The target is UPF0145 protein GX808_05335, from a Syntrophomonadaceae bacterium.

Target sequence: MIITTTQTIENRSIQEYLGLVAGESIMEAHAAKEILNGIANNKDEASEIYKSKMTQARLSAIAEMIAKAEKMGADAIVAIGFNYQVIHDEMLMFATSGTAVKLAESALSM

Starting binder: SNEEKELRRKEKIREYAQGFLEIFKELGKEKVAKAISELLEESDKLSAKELKERQEKIYDDKDDPMGKYFAIAFRFMIQQLN

Predicted structure:
């Protein structure tokens, strides 16, 4: 499966638009507060923990989106976007979305 | 500069390894988590390309149905660094 932030895929025409796919990952309040407290007390260690947890959330949300697109029979996900949202000062939600599509075979048969 | 871009690229690729380490620890995949941890310990000696290639091999585990999605997600994140 091909995934991209662009609306099109070079040398591959879109045959069918299957619809929206999305994935979400939420960092619970306890984990978020521990990360922020770590930053206050030890910048270098807190920075590494924070980056690791944020990256984990992104990867989990992206994997969920890909799994949903595959269940739809998609060849690709185009127009992928990302968003972070802080909920009630206590939770961080990472969300991703995109458009699941089927691709034409003509570019692949070349 | 191009040198600064490559150092920043390598730093981001290392951050992905740290994120995956946490995922595989939580999944109880200790063998995979150990492989990532060992890769991180030697990562200062590796190029961005080598660090990427080593990670792709780790995540694309044929015996894990979820490995397929993590490998795809990793490749996508790498593409966003260009």
């Amino acid at each position: 499966m091909i995934i991209t932030t662009t609306q099109t895929i070079e040398n591959r025409s879109i045959q069918e638009y299957l619809g929206l796919v999305a994935g979400e990952s939420i960092m619970e309040a306890h984990a978020a507060k521990e990360i922020l407290n770590g930053i206050a007390n030890n910048k270098d260690e807190a920075s590494e923990i924070y980056k690791s947890k944020m990256t984990q959330a992104r990867l989990s949300a992206i994997a969920e989106m890909i799994a949903k697109a595959e269940k739809m029979g998609a060849d690709a996900i185009v127009a992928i976007g990302f968003n972070y949202q802080v909920i009630h000062d206590e939770m961080l939600m990472f969300a991703t979305s995109g458009t699941a599509v089927k691709l034409a075979e003509s570019a692949l048969s070349m | 500069s191009n040198e600064e871009k490559e150092l920043r690229r390598k730093e981001k690729i290392r951050e992905y390894a740290q994120g995956f380490l946490e995922i595989f620890k939580e999944l109880g995949k200790e063998k995979v988590a150990k492989a990532i941890s060992e890769l991180l310990e030697e990562s200062d000696k590796l190029s961005a390309k080598e660090l990427k290639e080593r990670q792709e091999k780790i995540y694309d585990d044929k015996d894990d149905p979820m490995g397929k999605y993590f490998a795809i997600a990793f490749r996508f994140m790498i593409q966003q660094l260009n």

Nothing here comes from a binding measurement; every structure and every effect is a prediction.

## Trial 1

We begin with F70S+I72V, which is predicted to weaken affinity relative to the reference, our best design so far. The binder's F70 rests against target A63, and its I72 against target I3 and I66. Shrinking both plausibly removes hydrophobic contact, though the variant cannot be placed reliably enough to check.

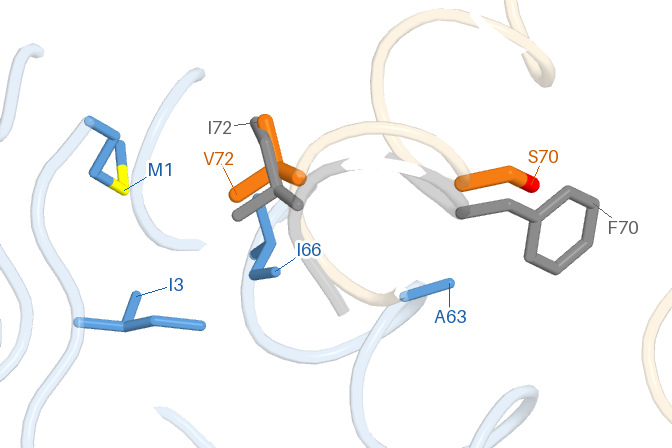
Binder changes F70S+I72V near target I3, A63 and I66, with old side chains gray, new ones orange and target residues blue. Throughout, dashed lines are the polar contacts of just the one model drawn; a bond that most other predictions lack is treated as absent in the text.

## Trial 2

Grafting Y69R+M77K onto the reference loosens its predicted grip. Binder Y69 covers target I66, A67 and E70, hydrogen-bonding to the last, while M77 meets target I62. Two positive charges may suit these largely nonpolar spots poorly, but the new binding geometry is uncertain.

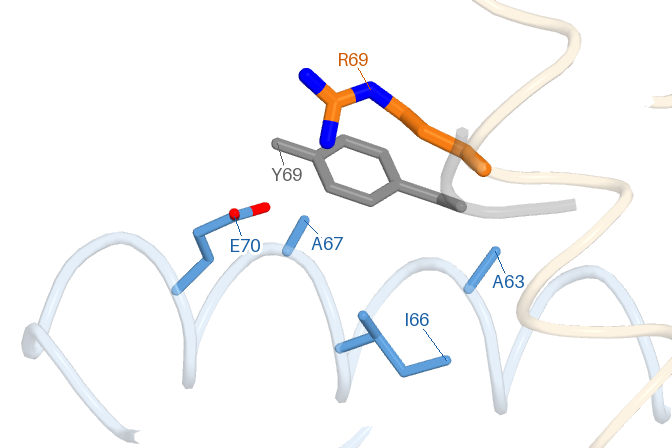
Y69R laid onto the reference pose, near target I66, A67 and E70.

## Trial 3

Bearing G19S+M77Y, the binder is expected to bind less strongly. Its G19 only grazes target S52, T55 and Q56, and tyrosine puts a rigid ring where methionine met target I62. With no dependable model of the complex, we cannot blame either change.

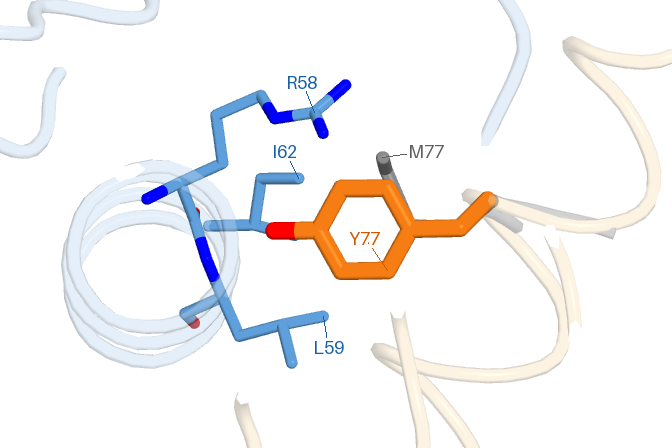
M77Y laid onto the reference pose, near target R58, L59 and I62.

## Trial 4

Next is G19A+Y69I, which improves predicted affinity and becomes the reference. In the binder's first helix, A19 settles against target T55 and Q56, and Y16 now reaches target T55. In its fourth, I69 gives up the hydrogen bond to target E70 but covers A63, I66 and A67.

Binder E26 also loses its hydrogen bond to target Q56, and A73 and F76 each lose a contact. A snugger nonpolar fit, perhaps with alanine steadying the helix, seems to outweigh these losses.

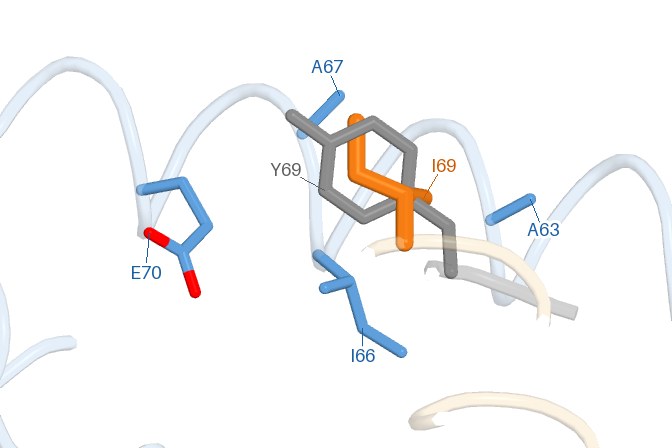
Y69I beside target A63, I66, A67 and E70.

## Trial 5

Adding F20M+F70Y+M77E tightens the predicted grip, and we carry all three forward. Binder M20 keeps the contact with target L59, and Y70 those with L59 and A63. E77 moves from target L59 to R58 and I62, forming a salt bridge with R58.

Elsewhere, binder Y16 reaches target L59, E26 and A73 recover their contacts, and E22 slips from target Q56. The charge pair is an attractive explanation, but it is not tested alone.

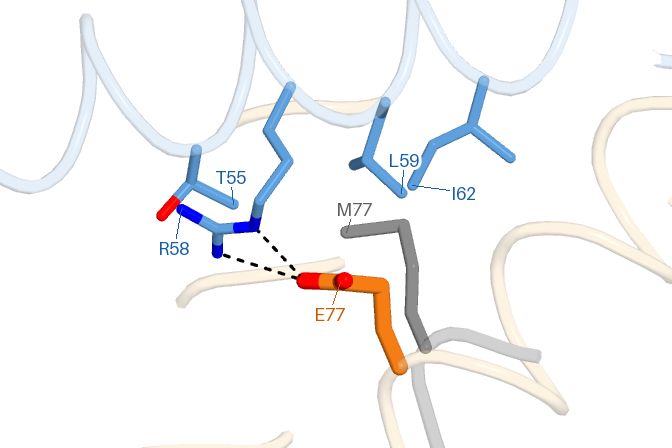
M77E beside target R58, L59 and I62.

## Trial 6

With A19M+E26G+I69F, the binder is predicted to bind far less strongly. Its M19 touches target T55 but not Q56, and G26 gives up the hydrogen bond to Q56. F69 adds contact with target E70, and binder Y70 gains a hydrogen bond to target S60. Perhaps the bulkier side chains shift the fit, or glycine destabilizes the helix.

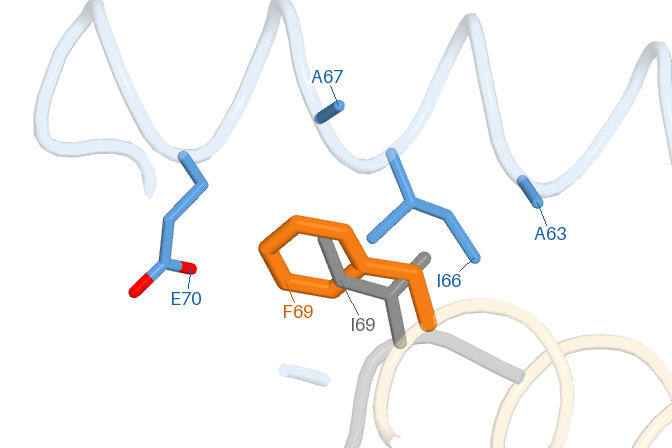
I69F beside target A63, I66, A67 and E70.

## Trial 7

Y16K+I72R+E77Q sharply weakens predicted affinity, leaving no trustworthy bound structure. In the reference, binder Y16 lies against target T55 and L59, I72 against target I3 and I66, and E77 pairs with target R58. Neutral glutamine cannot keep that salt bridge, which may explain part of the loss.

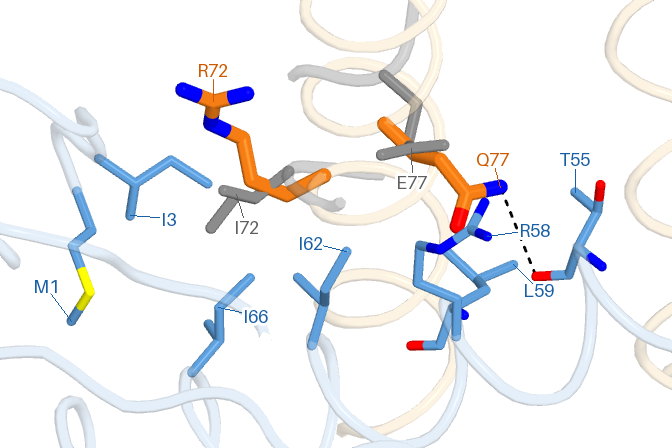
I72R+E77Q near target I3, R58, I62 and I66.

## Trial 8

Putting E22I+F76M into the reference greatly loosens its modelled grip. Binder I22 sits closer against target Q56, and Q18 gains a hydrogen bond to target S52. But M76 keeps only target I3, I62 and F82, dropping T4 and T5, and binder Y16 leaves target L59. Methionine probably fills this hydrophobic patch less well than a broad ring.

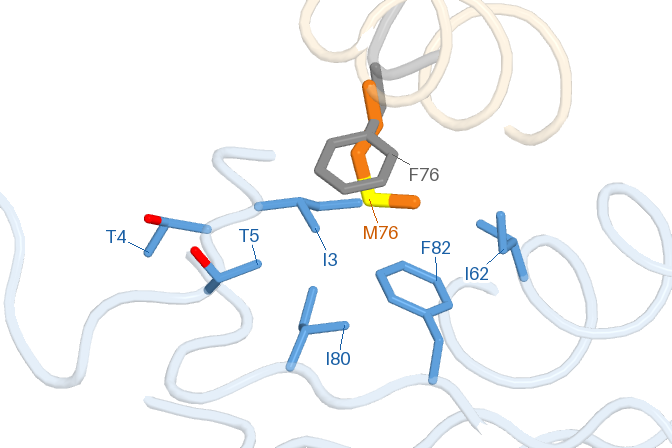
F76M beside target I3, T4, T5, I62 and F82.

## Trial 9

Carrying I23Y+A73F, the binder is expected to bind much less strongly. Its I23 fits against target Q56 and L59, and little A73 against target I62. Two aromatic rings may crowd these sites, although the variant's placement is too uncertain to show it.

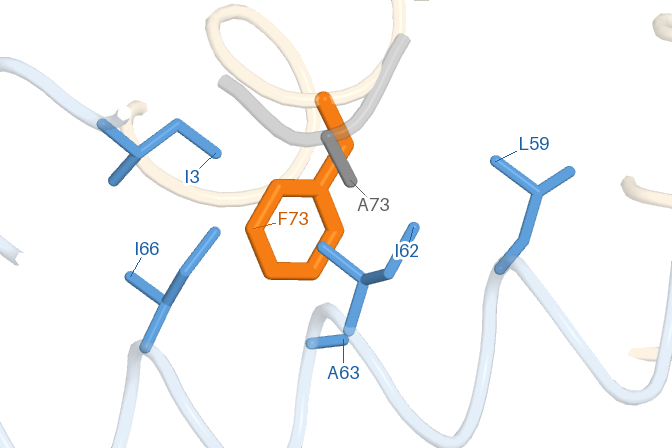
A73F laid onto the reference pose, near target L59, I62, A63 and I66.

## Trial 10

For Y16F+E22K+I23Y, predicted affinity falls steeply, and no reliable complex emerges. Binder position 16, beside target T55 and L59, loses just a hydroxyl, while position 22 reverses charge near target Q56. Tyrosine at 23 is shared with the previous trial, making it a suspect.

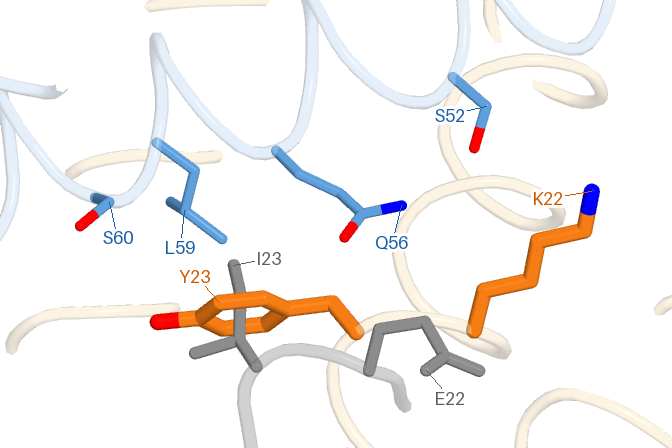
E22K+I23Y near target S52, Q56 and L59.

## Trial 11

Grafting on Y16I+I72K improves the predicted grip, giving us a new reference. Binder I16 only brushes target T55 and L59, so the ring there appears dispensable. K72 lets go of target I3, stays against I66 and forms a salt bridge with target E70, while binder E77 adds contact with target L59.

Lysine suits such a boundary, with carbons for the nonpolar side and a charged tip for the acid. Arginine appeared here in a variant that fared badly, but with different companion changes.

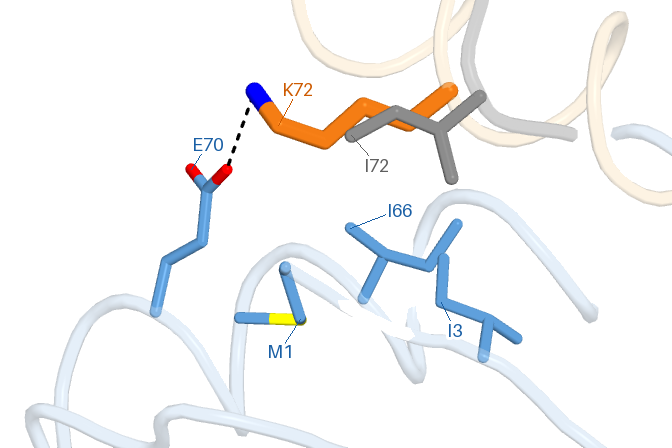
I72K beside target I3, I66 and E70.

## Trial 12

Bearing E15V+I23M, the binder is predicted to bind less strongly. Its V15 rests on target K51, where glutamate only skimmed the surface, and M23 keeps isoleucine's partners, target Q56 and L59. The contacts offer no clear explanation.

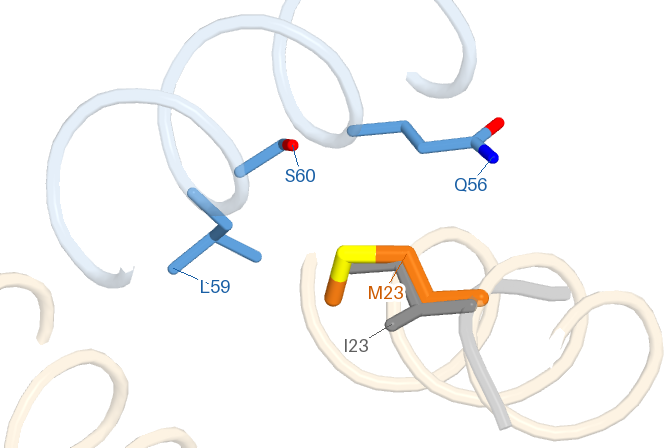
I23M beside target Q56, L59 and S60.

## Trial 13

E15Q+M20R+E26R greatly weakens predicted affinity, and the binder's placement becomes uncertain. Its E15 and E26 make only glancing contacts in the reference, but M20 lies against target L59. Putting a charge against that leucine is plausibly costly.

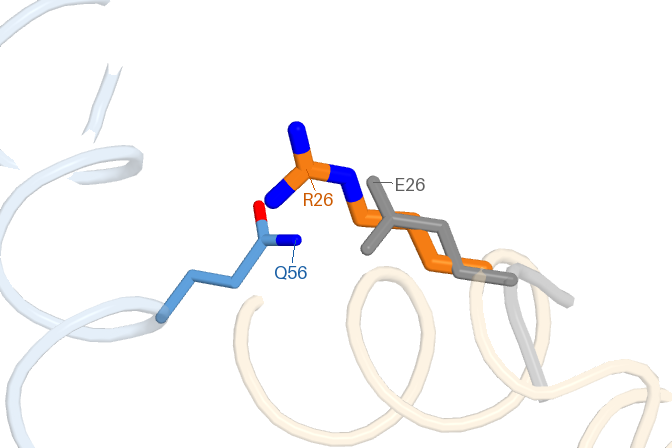
E26R laid onto the reference pose, near target Q56.

## Trial 14

Introducing F76Y+E77D+Q79F loosens the predicted grip substantially. Binder Y76 keeps target I3, I62 and I80 but loses T5 and F82. The shorter D77 still pairs with target R58 but no longer reaches I62, and F79 finds no lasting partner. Keeping the salt bridge seems insufficient when nearby packing erodes.

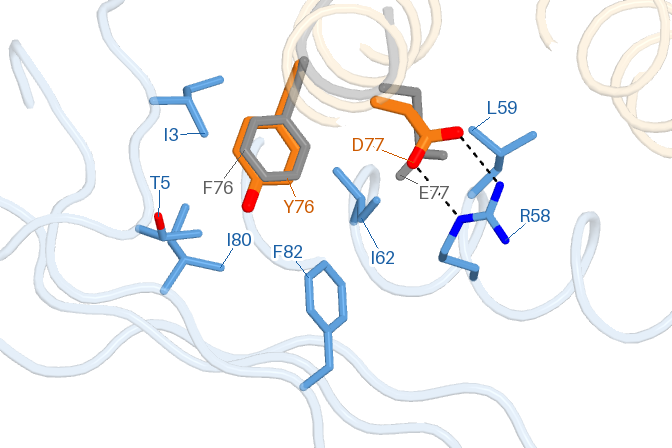
F76Y+E77D near target I3, T5, R58, I62, I80 and F82.

## Trial 15

With I23Y+A73M, the binder is expected to bind far less strongly, again without a dependable pose. Both changes add bulk, against target Q56 and L59 at binder position 23, and against target I62 at 73. Even flexible methionine may be too large, though the tyrosine confounds the comparison.

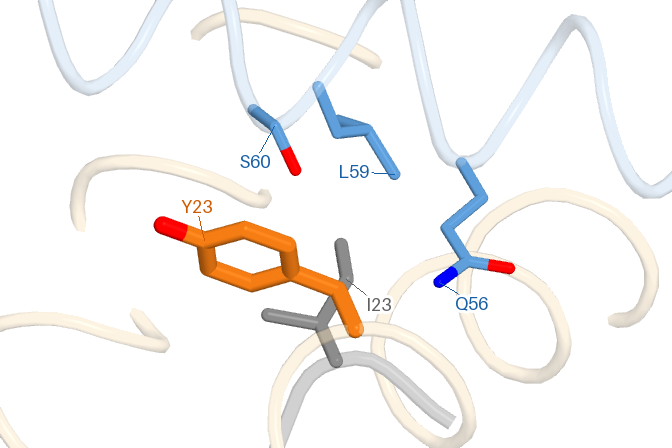
I23Y laid onto the reference pose, near target Q56, L59 and S60.

## Trial 16

I23S+A73H+F76M brings a large drop in predicted affinity. On the binder, serine shrinks the side chain facing target L59, histidine enlarges the one facing I62, and methionine replaces the ring beside I3, I80 and F82. Any could hurt, and the model is too uncertain to separate them.

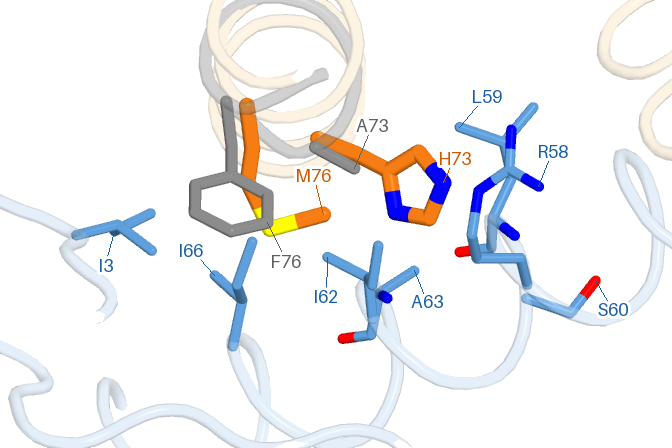
A73H+F76M laid onto the reference pose, near target I3, L59 and I62.

## Trial 17

Grafting K5R+K12E onto the reference leaves its predicted grip about the same. Neither binder position holds the target before or after. A salt bridge appears between binder E15 and target K51 without evident benefit, so we keep the reference.

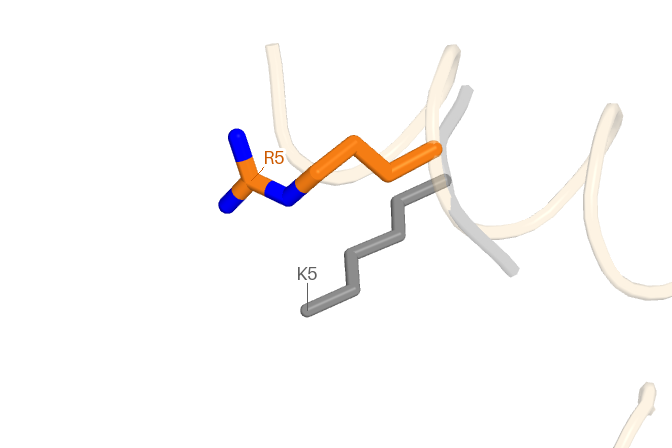
K5R, with no target residue close enough to draw.

## Trial 18

Bearing E15T+K68R, the binder has essentially unchanged predicted strength, and the reference stands. Its T15 touches target K51 and S52, position 68 still makes no steady contact, and E77 loses target I62. These small shifts may cancel out.

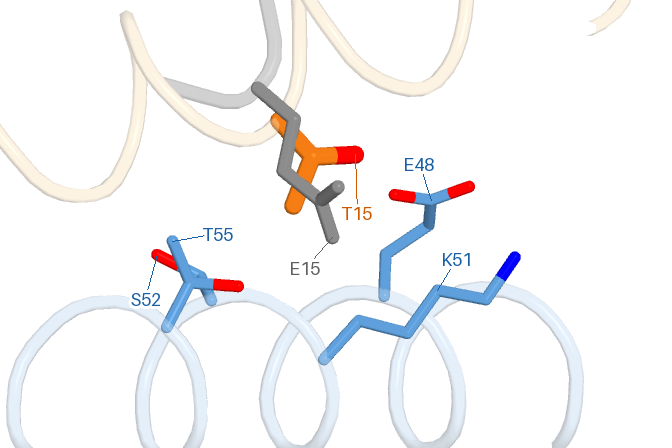
E15T beside target K51, S52 and T55.

## What this target asks of a binder

The best design comes from trial 11 and carries Y16I+G19A+F20M+Y69I+F70Y+I72K+M77E. It is predicted to bind far better than the start, with a confidently modelled interface.

Final binder: SNEEKELRRKEKIREIAQAMLEIFKELGKEKVAKAISELLEESDKLSAKELKERQEKIYDDKDDPMGKIYAKAFRFEIQQLN

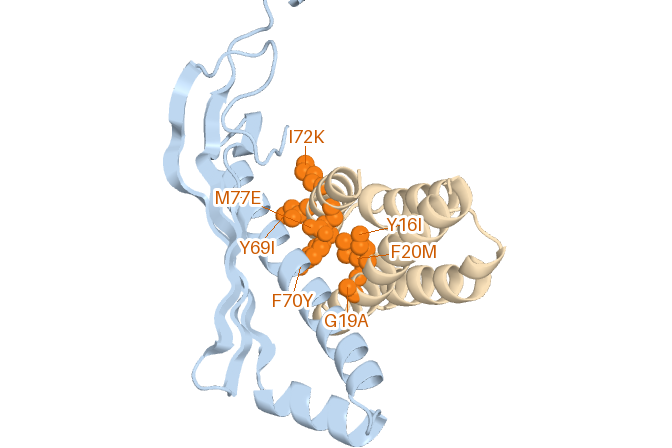
The final complex, with the target pale blue, the binder pale orange and side chains that differ from the start as orange spheres.

The predictions favor close nonpolar contact along the target's helix. From the binder's first helix, that means small A19 against target T55 and Q56, with hydrophobic M20 and I23 against L59. From its fourth, it means aliphatic I69 over target A63, I66 and A67, aromatic Y70 by S60 and A63, and small A73 against I62. Binder F76 spans target I3, T5, I62, I80 and F82.

At the edges, the predictions favor long, complementary charged side chains: binder K72 for target E70, and binder E77 for target R58.

They argue against enlarging binder positions 23 and 73, replacing F76, charging position 20 or removing the acid at 77. Since changes always came in groups, these preferences remain inferences.